Side-chain substitutions in an antibody Fv directed at a YcfA family protein

The target was a YcfA family protein from Actinomycetes, possibly a single domain of it.

Target sequence: MGTSNSDIKALLADLEEQGWRVVRGRYWKCYCPCAAKHLKTVKITPSDPNYITNLKGQLRRSTCWKEVGK

Starting antibody Fv: VH: QVQLVESGGGVVRPGRSLRLSCAASGFTFSRSRMNWVRQAPGKGLEWVAYITRRGRVTYYRDSVKGRFTISRDDSKNTLYLQMNSLRTEDTAVYYCAREGSQIFSTKPGSEPKVVWGLGTTVTVSS VL: DIVMTQSPLSLSVTPGEPASISCRSSQSLQYSDGENELDWYLQKPGHSPQLLIYLASNRLSGVPDRFSGSGSGTEYTLKISRVEAEDVGVYYCMQHVKPEKTFGQGTKLEIK

All structures and binding effects described here were predicted by computation, and none was measured.

The first step put aspartate in place of L:Ser28, which only grazed target Lys37 (H: and L: mark the binder's heavy and light chains, unprefixed residues are the target's, and each chain is numbered sequentially). The variant ranked level with its parent, the best design so far, and was not kept. The aspartate formed a backbone hydrogen bond to Lys37, which apparently added little.

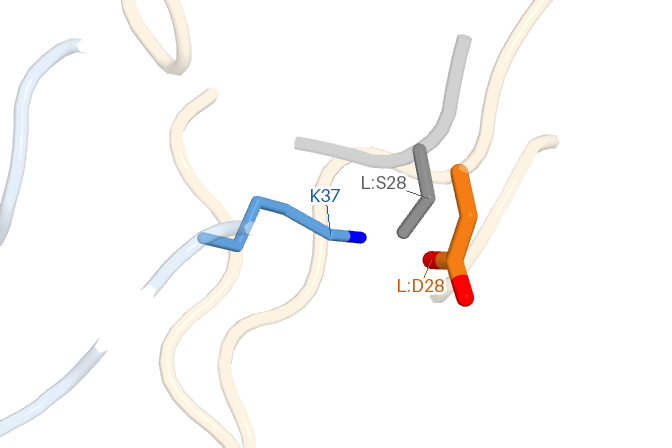
Aspartate in place of L:Ser28 beside target Lys37, with the old side chain gray, the new one orange and the target blue. The close-ups each come from a single predicted structure, whose polar contacts are dashed; the discussion ignores those that don't recur across predictions.

Valine was next tried in place of H:Ile103, which rested against the helical residues Leu12 and Glu16. The predicted effect was negative. The variant could not be placed reliably on the target, but valine is one carbon shorter and may have filled the space against the helix less well.

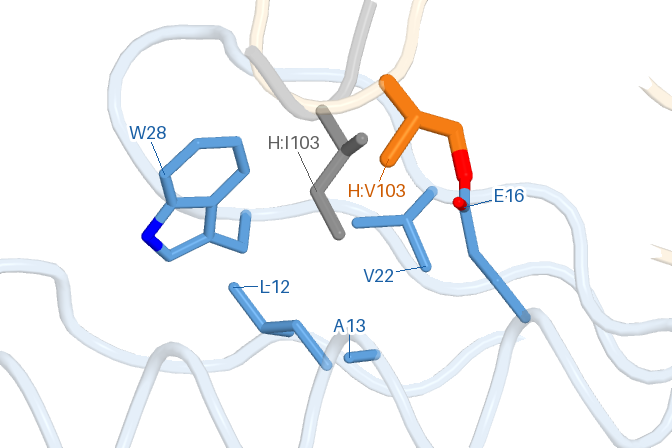
Valine in place of H:Ile103, with target Leu12, Ala13, Glu16, Val22 and Trp28.

The third step combined aspartate in place of H:Pro108, which lay against Arg24 and Gly25, with tyrosine in place of L:Pro99, which touched Pro33. The pair came out behind in the prediction and gave no dependable binding geometry. Proline restricts the backbone, so either substitution might have loosened a contact loop.

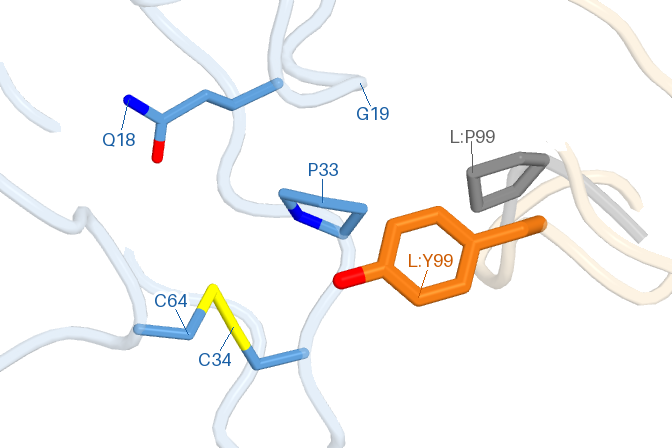
Tyrosine in place of L:Pro99, with target Gln18, Gly19, Pro33 and Cys34.

Serine in place of H:Val57 was then paired with phenylalanine in place of L:Tyr31. The valine had only brushed Glu17 and Gln18, whereas the tyrosine sat against target Tyr31, Lys37 and His38 and hydrogen-bonded to the backbone of Cys32. This variant ranked far lower, and its position on the target was uncertain. Loss of the hydroxyl that bonded to Cys32 was a plausible cause, although the step did not isolate it.

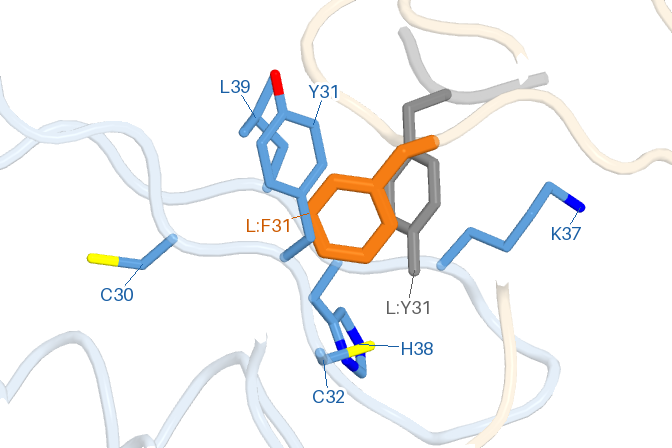
Phenylalanine in place of L:Tyr31, overlaid on the parent's pose, with target Tyr31, Cys32, Lys37 and His38.

The fifth step placed tyrosine at H:Gly109, whose one contact was a main-chain hydrogen bond with the backbone of Arg24. The result was expected to be a much stronger binder and became the parent. Tyrosine kept that bond, lay against Gly25 and Arg26, and added a hydrogen bond to the Arg26 backbone. Elsewhere, H:Gln102 gained a bond to the Arg24 backbone and H:Ile103 a backbone bond to Lys9, while H:Arg33 lost its bond to Trp20. The large ring probably helped by covering a target loop that glycine could not reach.

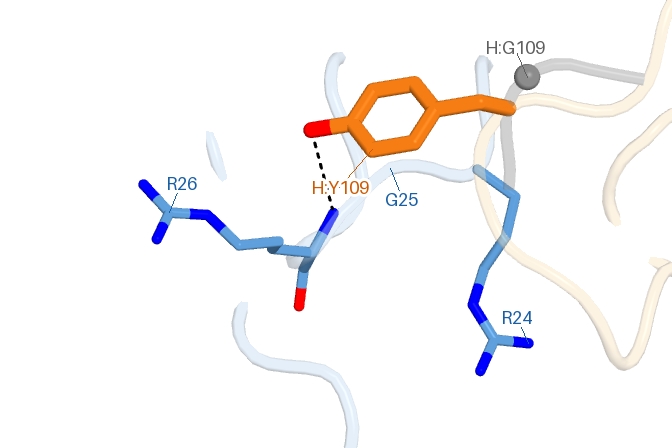
Tyrosine in place of H:Gly109, with target Arg24, Gly25 and Arg26.

Glutamate was then put in place of H:Tyr109, which now spanned Arg24 to Arg26. It underperformed badly in silico. The glutamate scarcely reached Arg24, H:Gln102 lost its hold on Val23 and Arg24, and H:Ser101 lost its bond to Glu16. Despite the two target arginines, a negative charge seemed a poor substitute for packing and backbone bonds.

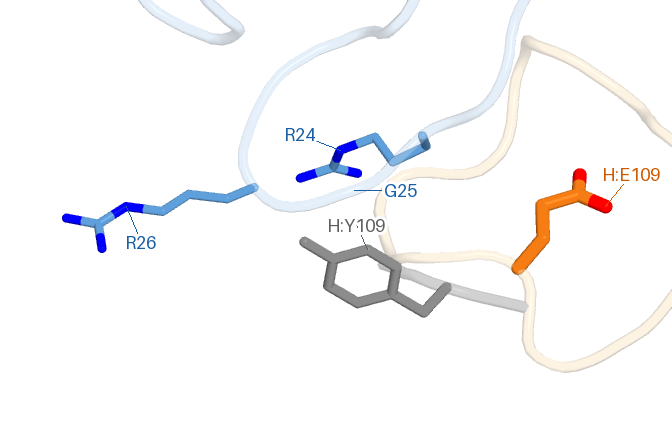
Glutamate in place of H:Tyr109, with target Arg24, Gly25 and Arg26.

In the seventh step, threonine replaced H:Pro108, which rested on Gly25, and aspartate replaced L:Gln30, which was in marginal contact with Lys37. The predicted effect was strongly negative, and no trustworthy model of the complex emerged. Both variants lacking this proline had now fallen behind, suggesting a role in shaping the loop, though each carried a second substitution.

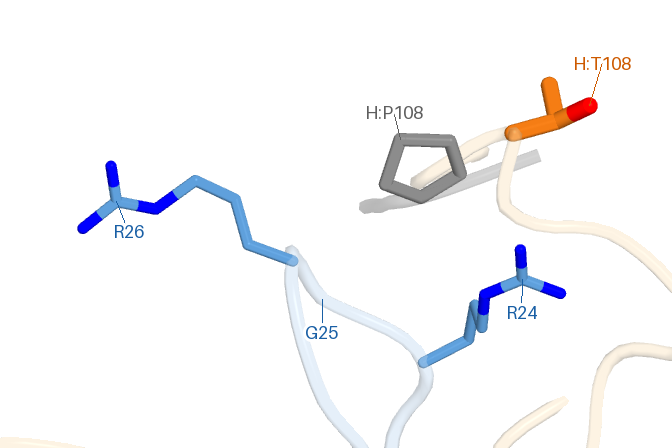
Threonine in place of H:Pro108, overlaid on the parent's pose, with target Arg24, Gly25 and Arg26.

Glutamine in place of L:Tyr31 came next, together with arginine in place of L:Val97. The tyrosine had engaged target Tyr31, Cys32, Lys37 and His38, and the valine also leaned on Lys37. The variant came out far behind in the prediction, with too uncertain a placement for contacts to be read. Losing the aromatic ring, bringing a positive charge near Lys37, or both could have been responsible.

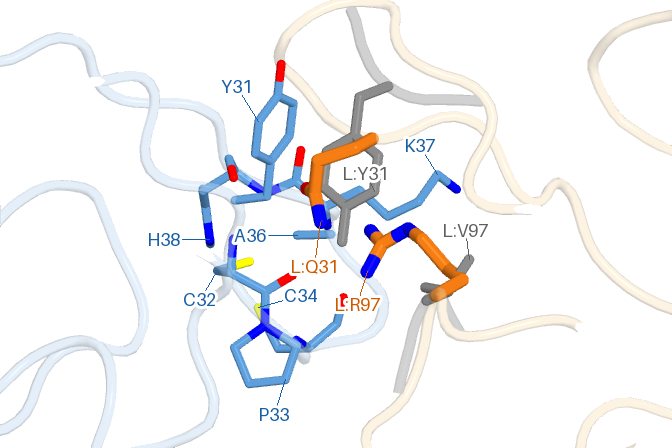
Glutamine in place of L:Tyr31 and arginine in place of L:Val97, overlaid on the parent's pose, with target Tyr31, Cys32, Lys37 and His38.

The ninth step put tyrosines in place of H:Arg53 and L:His96. The arginine had made a salt bridge with Glu16 and a backbone hydrogen bond to Glu17, and the histidine lay against Arg21. A much weaker binder was expected, and the complex could not be modelled with confidence. Removing a positive charge from beside the acidic helix offered one explanation, and crowding near Arg21 another.

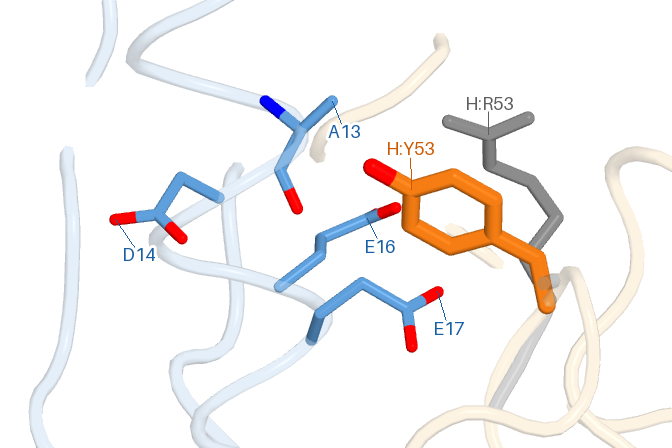
Tyrosine in place of H:Arg53, overlaid on the parent's pose, with target Ala13, Asp14, Glu16 and Glu17.

Asparagine in place of H:Tyr109, on the Arg24 to Arg26 segment, was combined with threonine in place of L:Val97, against Lys37. The pair ranked lower than the parent. Threonine preserved the Lys37 contact, while asparagine retained only the main-chain bond with Arg24. The lost contacts with Gly25 and Arg26 were therefore the likelier cause, although H:Ser101 also let go of Glu16.

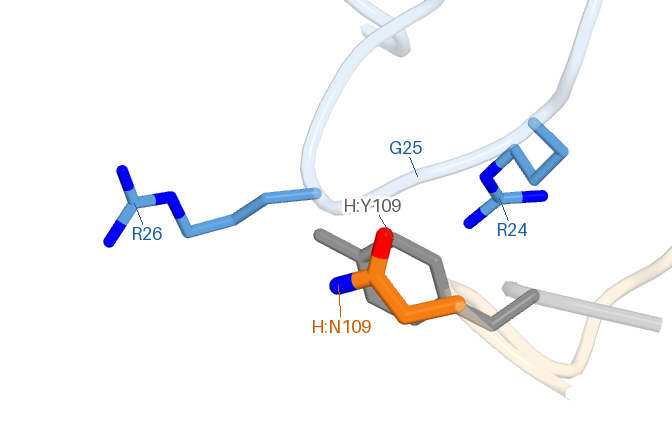
Asparagine in place of H:Tyr109, with target Arg24, Gly25 and Arg26.

The eleventh step tested aspartate alone in place of H:Tyr109, facing the same three target residues. It ranked far lower. The main-chain bond with Arg24 survived, but the Gly25 and Arg26 contacts disappeared, as did the bond from H:Gln102 to Arg24. As with glutamate, no salt bridge formed, so the acid apparently offered nothing in return.

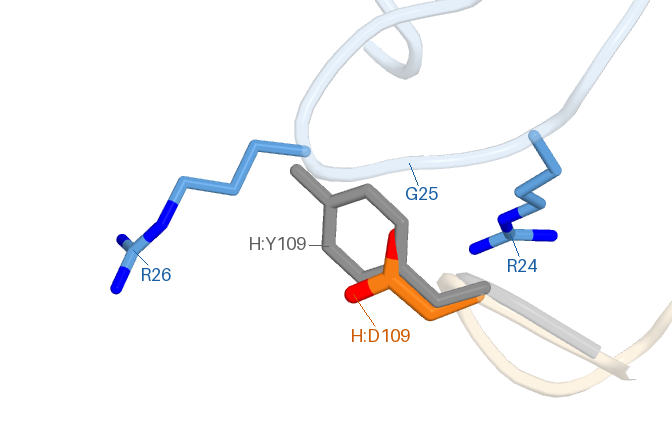
Aspartate in place of H:Tyr109, with target Arg24, Gly25 and Arg26.

Phenylalanine was then introduced in place of L:Val97, which touched Lys37. The prediction was essentially unchanged, and valine was retained. Phenylalanine kept the contact and added a backbone hydrogen bond to Lys37, but L:Tyr31 no longer met His38, so gain and loss may have cancelled.

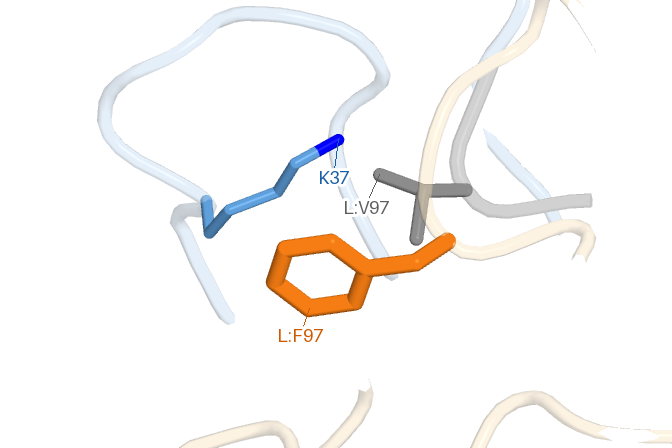
Phenylalanine in place of L:Val97, with target Lys37.

The thirteenth step put arginine in place of H:Ser101, a hydrogen-bond partner of Glu16. The variant underperformed by a wide margin in silico. Instead of pairing with the glutamate, the arginine ended up near the like charge of Arg21, and its neighbours H:Gln102 and H:Ile103 lost contacts. Repulsion and added bulk probably disturbed the loop more than new packing by H:Phe104 on Leu12 and Ala13 could offset.

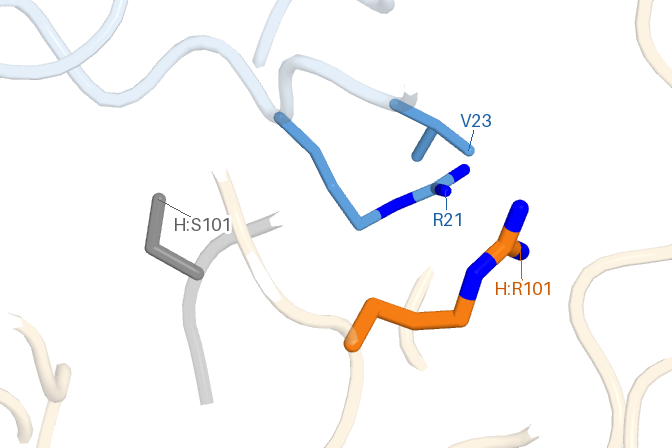
Arginine in place of H:Ser101, with the parent overlaid on the variant's pose, beside target Arg21 and Val23.

Phenylalanine next replaced L:Glu37, which formed a salt bridge with Arg21. The variant came out ahead in the prediction and became the parent. The ring lay against Arg21 and target Tyr31, and L:His96 and L:Val97 gained hydrogen bonds to Arg21, while L:Glu35 lost its contacts with both target residues. Arginine has a flat face as well as a charge, and aromatic packing backed by hydrogen bonds appeared to suit it better here than two salt bridges.

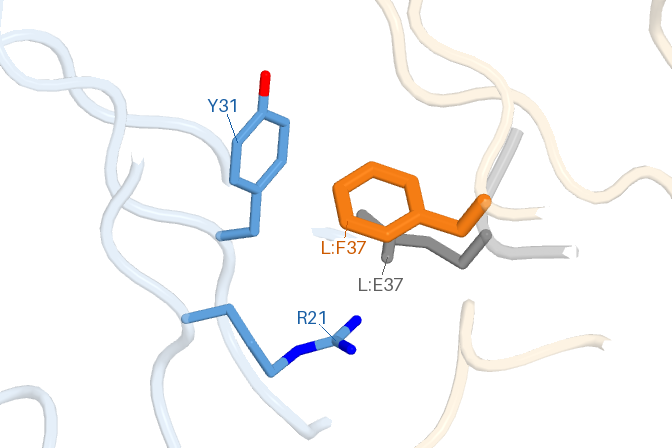
Phenylalanine in place of L:Glu37, with target Arg21 and Tyr31.

The fifteenth step combined tyrosine in place of H:Thr106, which only skimmed Arg24, with glutamate in place of L:Phe37, which covered Arg21 and target Tyr31. The predicted effect was large and negative. The new tyrosine still hardly met Arg24. Both salt bridges to Arg21 returned, and the bonds from L:His96 and L:Val97 vanished. Undoing the previous step probably explained part of the loss, and the tyrosine may have added to it.

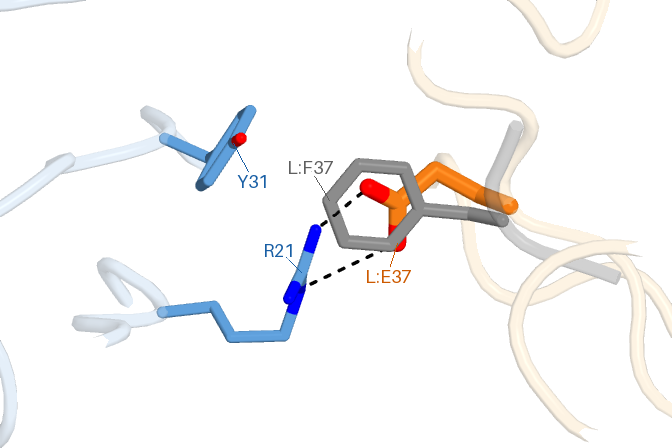
Glutamate in place of L:Phe37, with target Arg21 and Tyr31.

Lysine in place of H:Tyr109, still in contact with Arg24 to Arg26, was then paired with glutamate in place of L:His96, which hydrogen-bonded to Arg21. The variant ranked about level with the parent and was not carried forward. Lysine made no stable target contact, and glutamate kept only a backbone bond to Arg21. The contacts did not explain why losing the tyrosine was tolerated here, though attraction between the glutamate and Arg21 may have compensated.

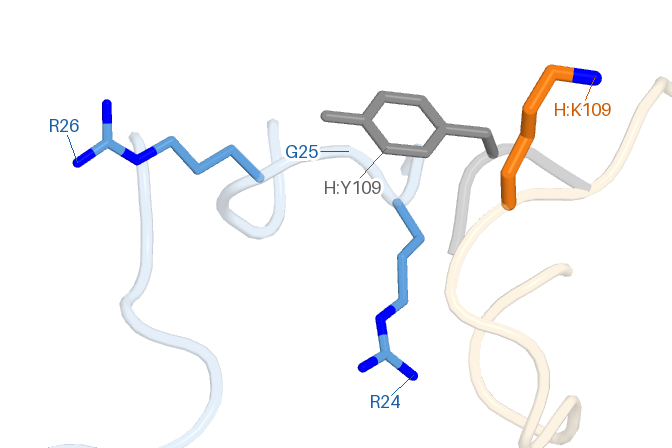
Lysine in place of H:Tyr109, with target Arg24, Gly25 and Arg26.

The seventeenth step put lysine in place of H:Arg54, which lay against Glu17 and formed a salt bridge with it, and serine in place of H:Val57, which now touched Gln18. The pair outperformed the parent in silico and was kept. Lysine stayed against Glu17 and made a backbone hydrogen bond to it, while serine bonded to the Glu17 main chain. H:Arg53 and H:Arg56 also traded salt bridges with Glu17 for backbone bonds. The loop may thus have cradled this glutamate more closely, though neither substitution could be credited alone. The presence of the same serine also pointed to L:Tyr31 as the likelier source of the loss in the fourth step.

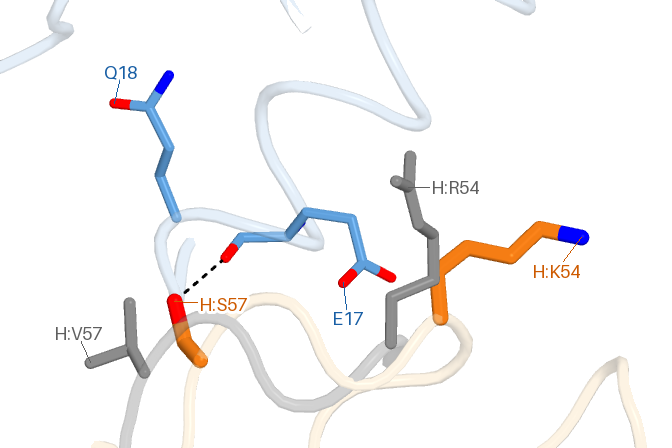
Lysine in place of H:Arg54 and serine in place of H:Val57, with target Glu17 and Gln18.

This variant was the best of the series and was expected to be a much stronger binder than the starting design. It carried four substitutions, giving H:Lys54, H:Ser57, H:Tyr109 and L:Phe37, and its interface was modelled with confidence.

Final antibody Fv: VH: QVQLVESGGGVVRPGRSLRLSCAASGFTFSRSRMNWVRQAPGKGLEWVAYITRKGRSTYYRDSVKGRFTISRDDSKNTLYLQMNSLRTEDTAVYYCAREGSQIFSTKPYSEPKVVWGLGTTVTVSS VL: DIVMTQSPLSLSVTPGEPASISCRSSQSLQYSDGENFLDWYLQKPGHSPQLLIYLASNRLSGVPDRFSGSGSGTEYTLKISRVEAEDVGVYYCMQHVKPEKTFGQGTKLEIK

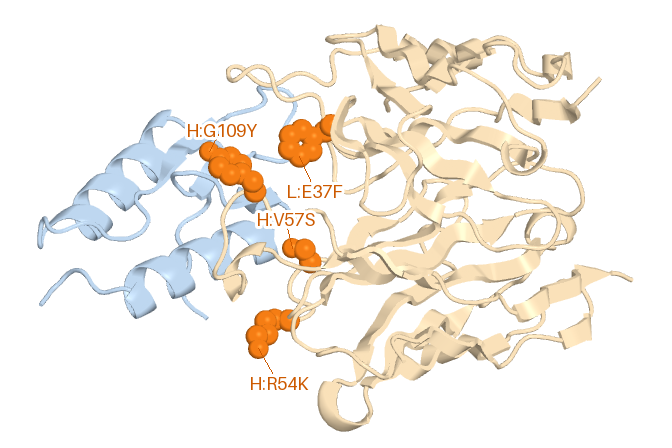
The whole final complex, with the target pale blue, the binder pale orange and the side chains that differ from the start as orange spheres.

Taken together, the predictions favored a binder that engaged three parts of the target. At the acidic helix, they favored basic and small polar side chains: H:Arg33 and H:Arg53 paired with Glu16, H:Arg56 paired with Asp14, and H:Thr52, H:Lys54 and H:Ser57 hydrogen-bonded around Glu17. Nearby, serine was preferred to arginine at H:101, and isoleucine to the shorter valine at H:103.

Along Arg24 to Arg26, they favored backbone hydrogen bonds and a tyrosine at H:109, probably supported by H:Pro108. Acidic side chains at H:109 were the clearest thing to avoid, and lysine held level only in a variant with a second substitution.

Around Arg21, Tyr31 and Lys37 of the target, they favored aromatic light-chain residues, with phenylalanine at L:37 and, on less direct evidence, tyrosine at L:31, while L:97 accepted either valine or phenylalanine. At the target's basic patches, packing and hydrogen bonds generally fared better in the predictions than simply supplying an opposite charge.